Designing a minibinder against an Eco29kI family restriction endonuclease

How can a small protein grip a surface made largely of polar side chains and exposed backbone, with only scattered hydrophobic groups? Covering polar atoms costs them their water, so a binder must offer hydrogen bonds in return while fitting its nonpolar groups to whatever ledges it can find. The target here is an Eco29kI family restriction endonuclease from Cyanobacteriota, possibly a single domain of it. All structures and all effects on binding described below are computational predictions, not measurements.

Target sequence: MPLEVFQAPPTLRDQLIEFQTRQHCYPLTELEELKEELAGYVGVYLLYYGGEFPLYSAITYTNQNSCCLPIYIGKAENPGKRTGTGTITGGLIGRLREHRNSIRQANNLNVADFHFTVVAMAVDLVAWGESVLIRHFRPVWCSIISGFGIHAPGKGRSLQMRSLWDEIHSGRSFATLLPANPITISNLQPQVTQHCQKLCVHLGCPCLGGDNKI

The starting binder has 69 residues: MARYFGGGGRKPLFPMTEKFVRNVVAALKYLPKELHLKIIRDMKRRALEYQPDNKKLLKLIEKYEKEYQ

Predicted structure:
């Protein structure tokens, strides 16, 4: 007999997806203005790209008028903390700061080209919520161009190949010491363009190709 | 001064540029041919709706529209 698998009700996934569409989309340049608000919460964050890097033209097109197709999704399972110096670290603000710093270090990305949303939720739901939203949006930086979320490796990891993300968006100091990845933008561009076009039609976002409402 | 739309407002979240238009057109070869003119015309529609005063942008899109007809 195969094992029975417990499934969350389909309506719960649909409610989460609908709920995330109601979240305010903030410029990443305004992150620090939200530090006090974010400190008390755990949840999922979504990054949206709208710049001029050629590989992501379908993403920018989709996001031109609203935050619809995220390029990255991540989570924070612990709330932020106020340190002894009074600053807020960790949690959602800490994760978003790390990502902002990675974007700043990249030679071909600009923080001003990013927005973000936050989906606050009960701590027990955060890992599930991230998984639901990643499967729903299939962000390019979560699967096709992986490595954005990697922290610097320990001393014994210097032989590891540079991630796709660090190869395409060079500049993070820890990655410049790693062996090059042979992948090129031209190898990725068909896959990324086609992925984003098909996905935004499925999601009901404005797509390359005209009216894509569902 | 933040530009936040709740969908379909008058100003884009990320304004269309001439570079962006060229990037989209360069990517058309990776998409089915039946979408090419649709995409160019949709860029024209967006530019007319949200950035009607950007005449250089409109002229660039119209050039591509003629090229792809």
């Amino acid at each position: 007999m195969p094992l029975e698998v417990f499934q969350a009700p389909p309506t719960l996934r649909d409610q989460l997806i609908e709920f995330q569409t109601r979240q305010h989309c903030y410029p990443l340049t305004e992150l620090e203005e939200l530090k006090e608000e974010l400190a008390g919460y755990v949840g999922v964050y979504l990054l949206y790209y709208g710049g001029e890097f050629p590989l992501y033209s379908a993403i920018t097109y989709t996001n031109q008028n609203s935050c619809c197709l995220p390029i990255y999704i991540g989570k924070a399972e612990n709330p932020g903390k106020r340190t002894g110096t009074g600053t807020i670290t960790g949690g959602l603000i800490g994760r978003l700061r790390e990502h902002r710093n990675s974007i700043r270090q990249a030679n071909n990305l600009n923080v001003a080209d990013f927005h973000f949303t936050v989906v606050a939720m009960a701590v027990d739901l955060v890992a599930w919520g991230e998984s639901v939203l990643i499967r729903h949006f299939r962000p390019v930086w979560c699967s096709i161009i992986s490595g954005f979320g990697i922290h610097a490796p320990g001393k014994g990891r210097s032989l590891q190949m540079r991630s796709l993300w660090d190869e395409i968006h060079s500049g993070r100091s820890f990655a410049t010491l790693l062996p090059a990845n042979p992948i090129t933008i031209s190898n990725l561009q068909p896959q990324v363009t086609q992925h984003c076009q098909k996905l935004c039609v499925h999601l009901g976002c404005p797509c390359l190709g005209g009216d894509n409402k569902i | 001064m933040a530009r936040y739309f709740g969908g379909g407002g008058r100003k884009p979240l990320f304004p269309m540029t001439e570079k962006f238009v060229r990037n989209v057109v360069a990517a058309l070869k990776y998409l089915p041919k039946e979408l090419h003119l649709k995409i160019i015309r949709d860029m024209k529609r967006r530019a007319l709706e949200y950035q009607p005063d950007n005449k250089k942008l409109l002229k660039l899109i119209e050039k591509y529209e003629k090229e792809y007809q």

The binder meets the target with an N-terminal loop and two helices. Every swap is made in the binder, and each candidate is built from and compared with the baseline, the best design so far.

1. What happens when tyrosine 4 is changed to arginine? Predicted binding is unchanged. Tyr4, in the N-terminal loop, rests against target His24, whereas arginine only grazes it, and binder Leu13 also loses touch with target Cys67. The meeting of the two rings seems to contribute little. The starting design remains the baseline.

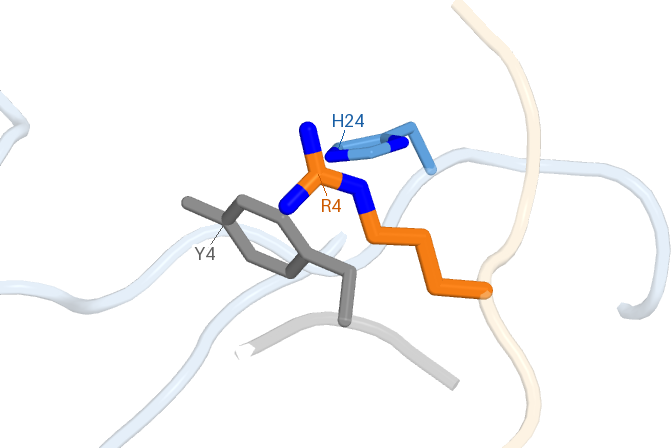
Tyrosine 4 to arginine near target His24, with the old side chain in gray (overlaid on the new pose), the new one in orange and target residues in blue. Dashes in these pictures mark polar contacts in a single prediction; the text counts only contacts that most of the models share.

2. How does a candidate with tyrosine 30 to leucine and tyrosine 50 to isoleucine fare? It is a poorer predicted binder and is dropped. In helix 1, Tyr30 lies across target Gln189, Pro190 and Thr193 and makes a backbone hydrogen bond to Gln194; leucine keeps only Gln189. In helix 2, Tyr50 leans on target Asn65, which isoleucine hardly reaches. Binder Val24 picks up target Leu208, but binder Leu31 leaves target Gln197 and Leu208, and binder Asp42 loses its hydrogen bond to target Tyr61. The combined losses may explain the decline, though neither swap can be singled out.

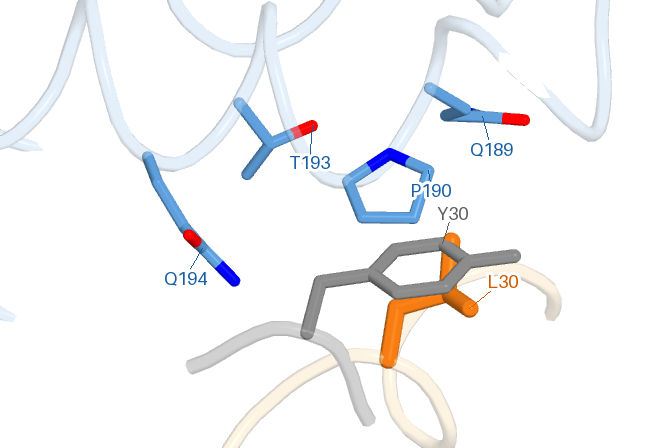
Tyrosine 30 to leucine, with target Gln189, Pro190, Thr193 and Gln194.

3. What follows from leucine 13 to proline together with leucine 35 to tyrosine? The pair is predicted to diminish binding greatly, so the baseline stands. Leu13, in the loop, forms a main-chain hydrogen bond with target Gln64 and nestles against Asn65, Ser66, Cys67 and His115. Proline touches only Gln64 and Asn65, and the bond is gone. In helix 2, Tyr35 settles against target Gly209, which leucine only brushed. Proline has no amide hydrogen and restricts the backbone, making it the likelier cause, although it is not tested alone.

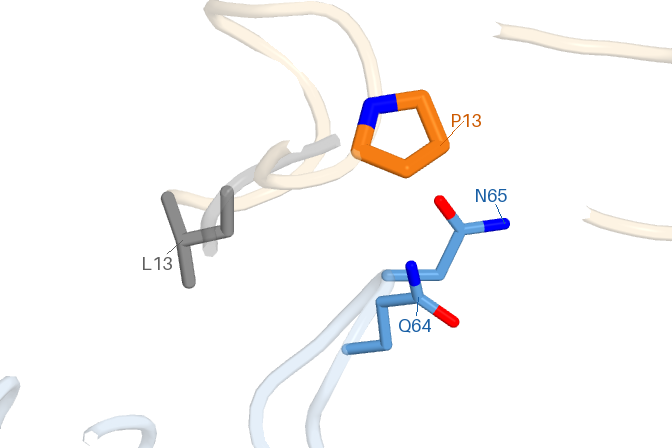
Leucine 13 to proline, with target Gln64 and Asn65.

4. Does tyrosine 4 to serine make a difference? The swap is predicted to be neutral and is not kept. The small serine gives up the contact with target His24 and finds no lasting partner. As with arginine, the design appears to manage without a ring here.

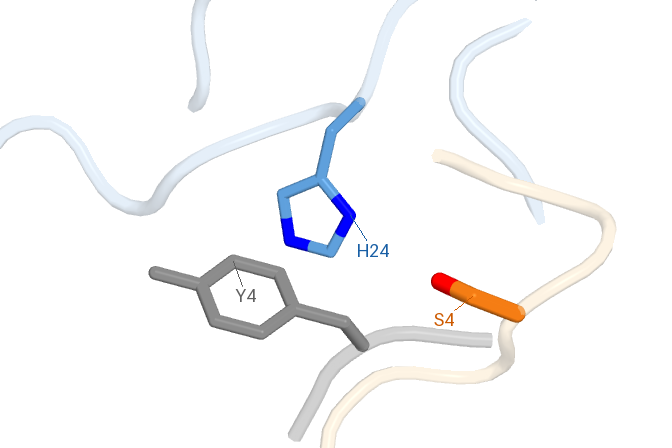
Tyrosine 4 to serine, with target His24.

5. What about phenylalanine 5 to leucine? Predicted binding stays about the same, and the baseline is retained. Neither side chain at this loop position holds a steady contact with the target, so exchanging an aromatic group for an aliphatic one presumably leaves the interface nothing to gain or lose.

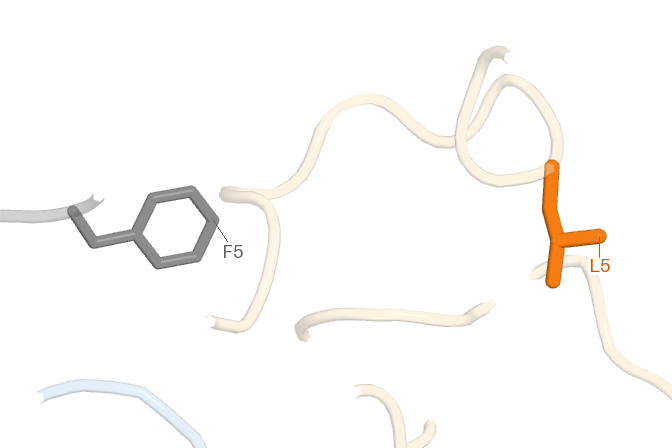
Phenylalanine 5 to leucine, with no target residue near enough to be drawn.

6. How does the calculation respond to leucine 35 to alanine? It neither favors nor disfavors the swap, which is set aside. Leu35 only skims target Gln197 and Gly209, and alanine has no stable contact at all. Binder Leu31 also slips off target Leu208. Trimming a side chain that covers so little of the target probably costs little.

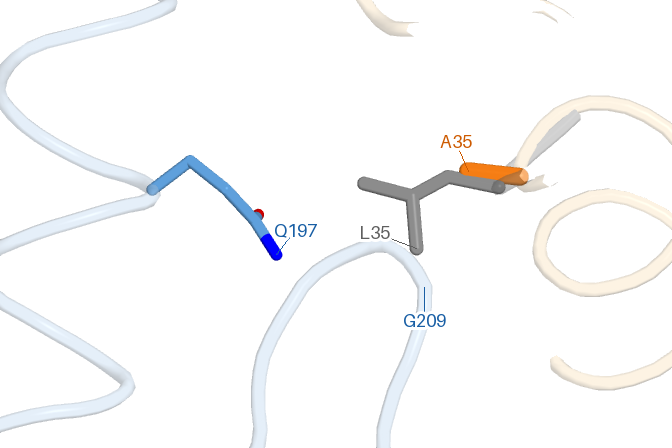
Leucine 35 to alanine, with target Gln197 and Gly209.

7. What is the effect of tyrosine 4 to tryptophan with tyrosine 30 to lysine? Predicted binding is unchanged, as is the baseline. Trp4 makes no lasting contact, and Lys30 merely grazes target Gln189, giving up the tyrosine's packing and the bond to Gln194. Binder Leu31 again leaves target Gln197 and Leu208, while binder Asp42 gains backbone hydrogen bonds involving target Tyr61 and Gly210, which may compensate. Losing the Tyr30 contacts is thus tolerable here, so that loss alone is an incomplete explanation for candidate 2.

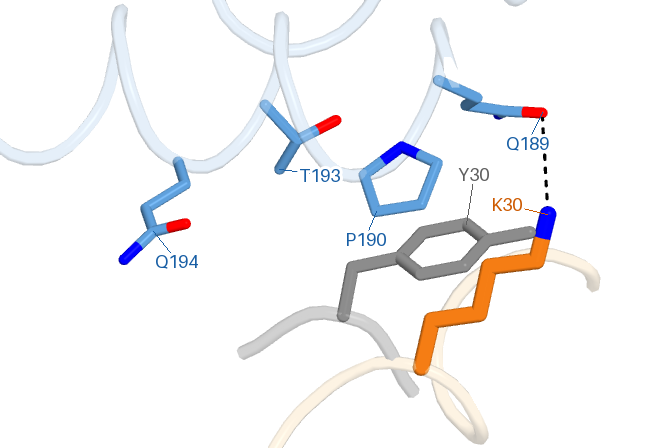
Tyrosine 30 to lysine, with target Gln189, Pro190, Thr193 and Gln194.

8. Where does arginine 46 to tyrosine lead? This candidate is an equally good predicted binder and does not replace the baseline. From helix 2, Arg46 lies against target Tyr61 and hydrogen-bonds to its side chain, its backbone and Gln64. Tyrosine instead rests on target Gln64 and Asn65 and bonds to the latter. Binder Asp42 and Met43 lose their hold on target Tyr61, while binder Lys38 gains a bond to the backbone of target Gly210, among other shifts. One polar network appears to have been traded for another of similar worth.

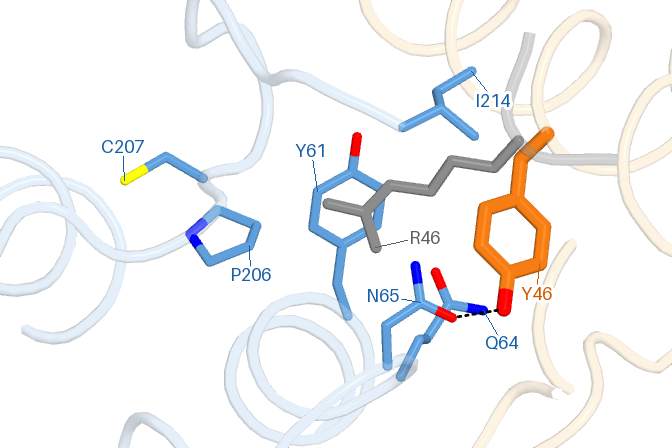
Arginine 46 to tyrosine, with target residues including Tyr61, Gln64 and Asn65.

9. Does asparagine 23 to glutamine alter the picture? It is predicted to be neutral and is left behind. In helix 1, Asn23 hydrogen-bonds to the backbone of target Glu52 and sits against Pro54. Glutamine does both and adds some packing on Glu52, while small gains and losses occur elsewhere. Either amide evidently has the reach to satisfy this exposed backbone.

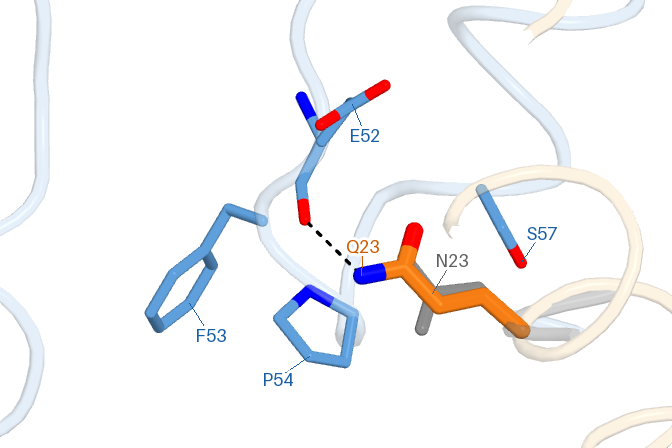
Asparagine 23 to glutamine, with target Glu52, Phe53, Pro54 and Ser57.

10. What comes of alanine 27 to isoleucine plus leucine 31 to methionine? Predicted binding holds level, and neither swap is adopted. In helix 1, isoleucine makes firm contact with target Gln189, which alanine scarcely touched. In the loop after that helix, methionine keeps target Gln197 and Leu208 but gives up Thr193 and Gln194, and binder Tyr30 also comes off target Thr193. Packing seems to be redistributed with no net benefit.

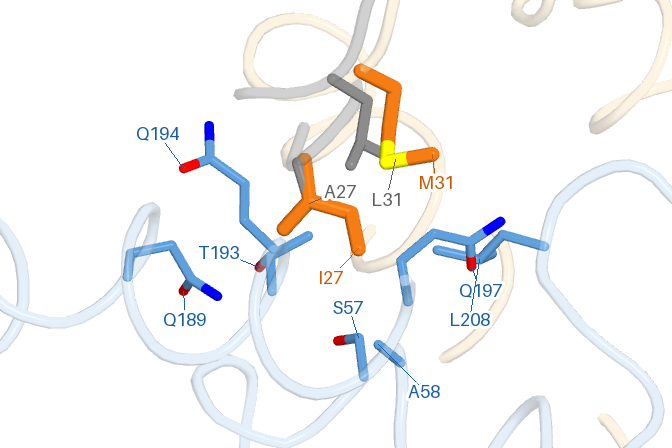
Alanine 27 to isoleucine and leucine 31 to methionine, with target residues including Gln189, Thr193, Gln197 and Leu208.

11. How do leucine 35 to isoleucine and tyrosine 50 to tryptophan perform together? They are predicted to be neutral, so the baseline stays. Ile35 only brushes target Gln197, while the broader Trp50 covers target Gln64 as well as Asn65. At target Leu208, binder Val24 takes over from binder Leu31. The larger ring lies on polar amides, which may offer little reward for extra hydrophobic area.

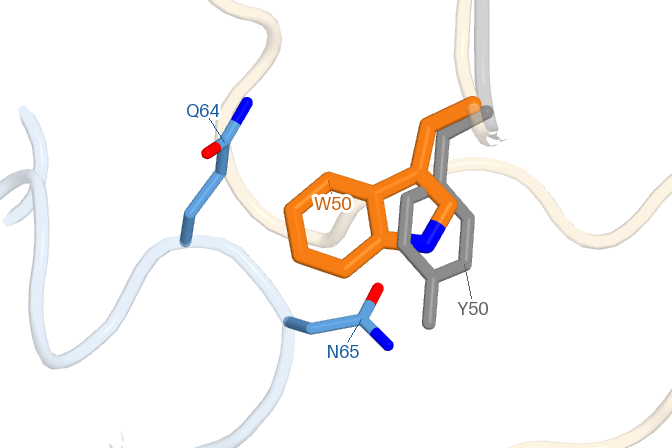
Tyrosine 50 to tryptophan, with target Gln64 and Asn65.

12. What does valine 24 to methionine do? Predicted binding is improved, and this candidate becomes the baseline. The short valine in helix 1 hardly reaches target Ser57 and Leu208, whereas methionine lies against Ser57, Ala58 and Tyr61 on a target helix. Binder Leu35 gains target Gln197, while binder Leu31 and Ile39 lose target Leu208 and Gly209, respectively. A long, flexible, nonpolar side chain probably fills space that valine left open, and a methyl group and an aromatic ring make suitable partners for it.

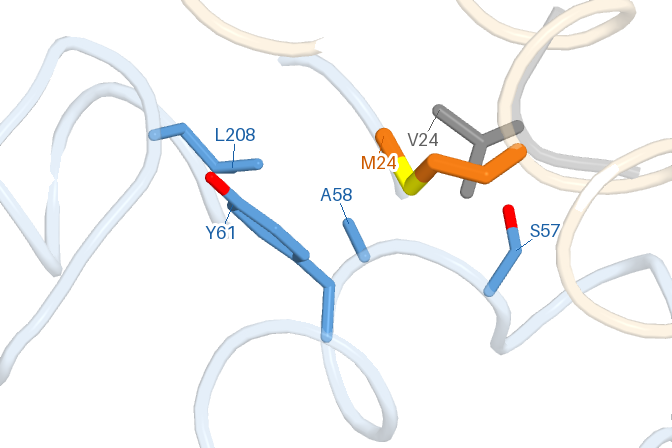
Valine 24 to methionine, with target Ser57, Ala58, Tyr61 and Leu208.

13. What results from phenylalanine 14 to leucine with leucine 35 to methionine? The candidate is strongly disfavored by the calculation and is discarded. Phe14, in the loop, fits among target Tyr49, Gly50, Asn63, Gln64, Asp113, Phe114 and His115, and its main chain bonds to that of Gln64. Leucine retains only Gly50. The pose shifts, and neighboring binder Leu13 loses its own main-chain bond to target Gln64. Met35 keeps target Gln197 and adds Leu208. Although the swaps are not separated, the contacts suggest that the flat ring anchors the loop and holds its backbone in register.

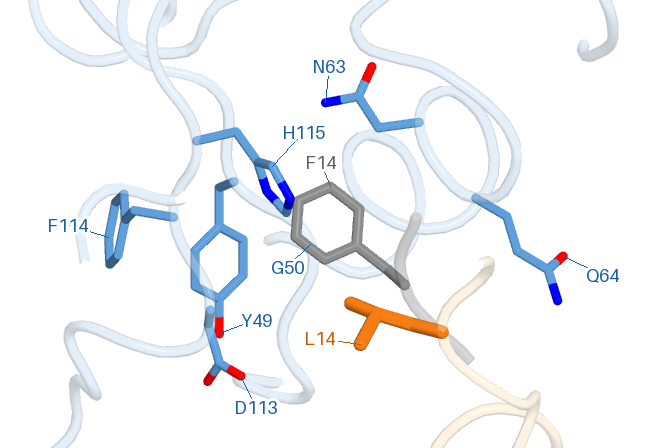
Phenylalanine 14 to leucine, with target Tyr49, Gly50, Asn63, Gln64, Asp113, Phe114 and His115.

14. What does alanine 27 to isoleucine do by itself on this baseline? Predicted binding is unchanged, and the swap is not carried forward. Isoleucine presses against target Ser57, Ala58, Gln189 and Thr193, where alanine made only glancing contact. Binder Met24, however, loses target Ala58. The two side chains may compete for the same surface, so added bulk need not add predicted affinity.

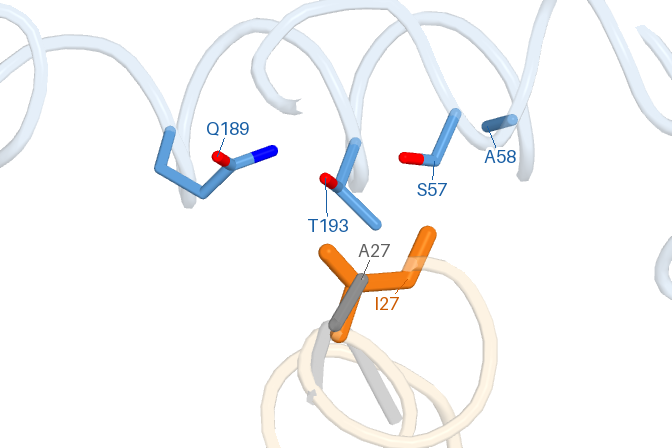
Alanine 27 to isoleucine, with target Ser57, Ala58, Gln189 and Thr193.

15. How does asparagine 23 to tyrosine compare with the baseline? It is predicted to be deleterious and is not kept. Tyrosine still rests on target Pro54, but the hydrogen bond to the Glu52 backbone disappears, and a renewed contact between binder Tyr4 and target His24 does not make up for it. Since glutamine kept that bond and was tolerated, the position probably calls for a well-placed amide.

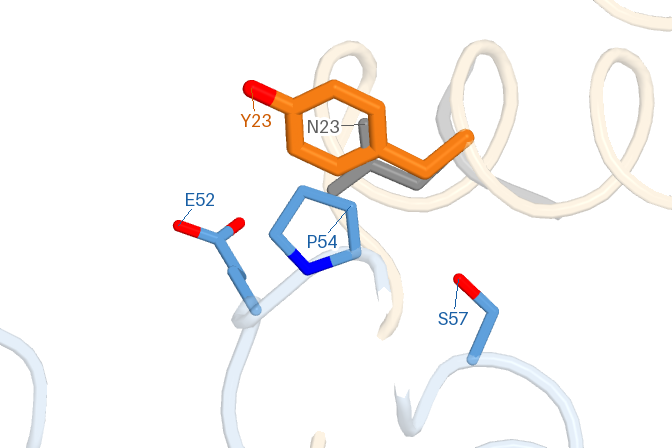
Asparagine 23 to tyrosine, with target Glu52, Pro54 and Ser57.

16. What happens with methionine 1 to threonine and phenylalanine 20 to lysine? Together they are predicted to boost binding, and both enter the baseline. Position 1 has no steady target contact before or after. In helix 1, Phe20 lies on target Ser57, Thr60 and Tyr61; lysine keeps Thr60, runs along Gly51 and Glu52, and hydrogen-bonds to the backbone of Gly50. Binder Thr17 and Met24 give up packing on target Glu52 and Ser57, respectively. The lysine is the likelier source of the gain, since its amine suits exposed carbonyls beside an acidic residue, but it is not tested alone.

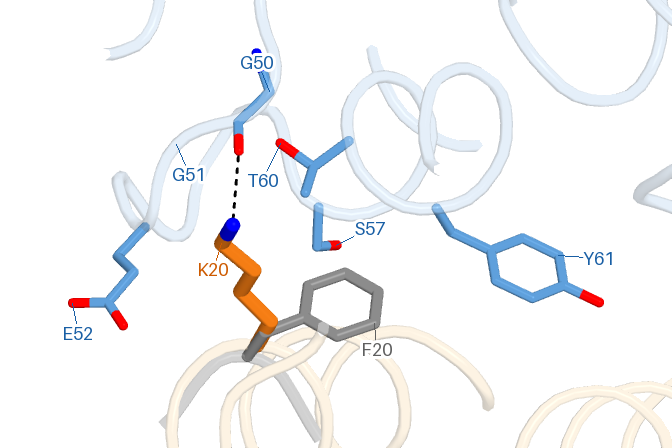
Phenylalanine 20 to lysine, with target Gly50, Gly51, Glu52, Ser57, Thr60 and Tyr61.

The best design overall is candidate 16, which carries methionine 1 to threonine, phenylalanine 20 to lysine and valine 24 to methionine. It is a far better predicted binder than the starting design, and its interface is modelled with confidence.

Final sequence: TARYFGGGGRKPLFPMTEKKVRNMVAALKYLPKELHLKIIRDMKRRALEYQPDNKKLLKLIEKYEKEYQ

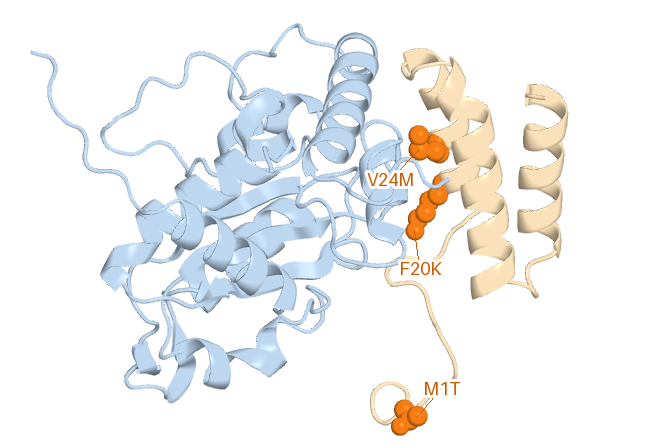
The final complex, with the target in pale blue, the binder in pale orange and side chains that differ from the start as orange spheres.

What, then, does this target want from a binder? The predictions favor a loop whose backbone pairs with target Gln64, held there by binder Leu13 and the aromatic ring of Phe14. On helix 1 they favor a long nonpolar side chain at position 24 against target Ala58 and Tyr61, an amide at 23 for the Glu52 backbone, and probably lysine at 20 for the Gly50 backbone. On helix 2, binder Asp42 and Arg46 supply hydrogen bonds to target Tyr61 while Ile39 and Met43 pack around it, though tyrosine at 46 serves about as well.

Binder positions 4, 5, 27 and 35 tolerate change, but the neutral swaps there bring no predicted gain. The calculations argue against tyrosine at 23 and against replacing Tyr30 and Tyr50 together with aliphatic residues. Above all, they caution against proline at 13 or leucine at 14, since each appears in a paired swap that breaks backbone bonding to target Gln64 and sharply reduces predicted binding.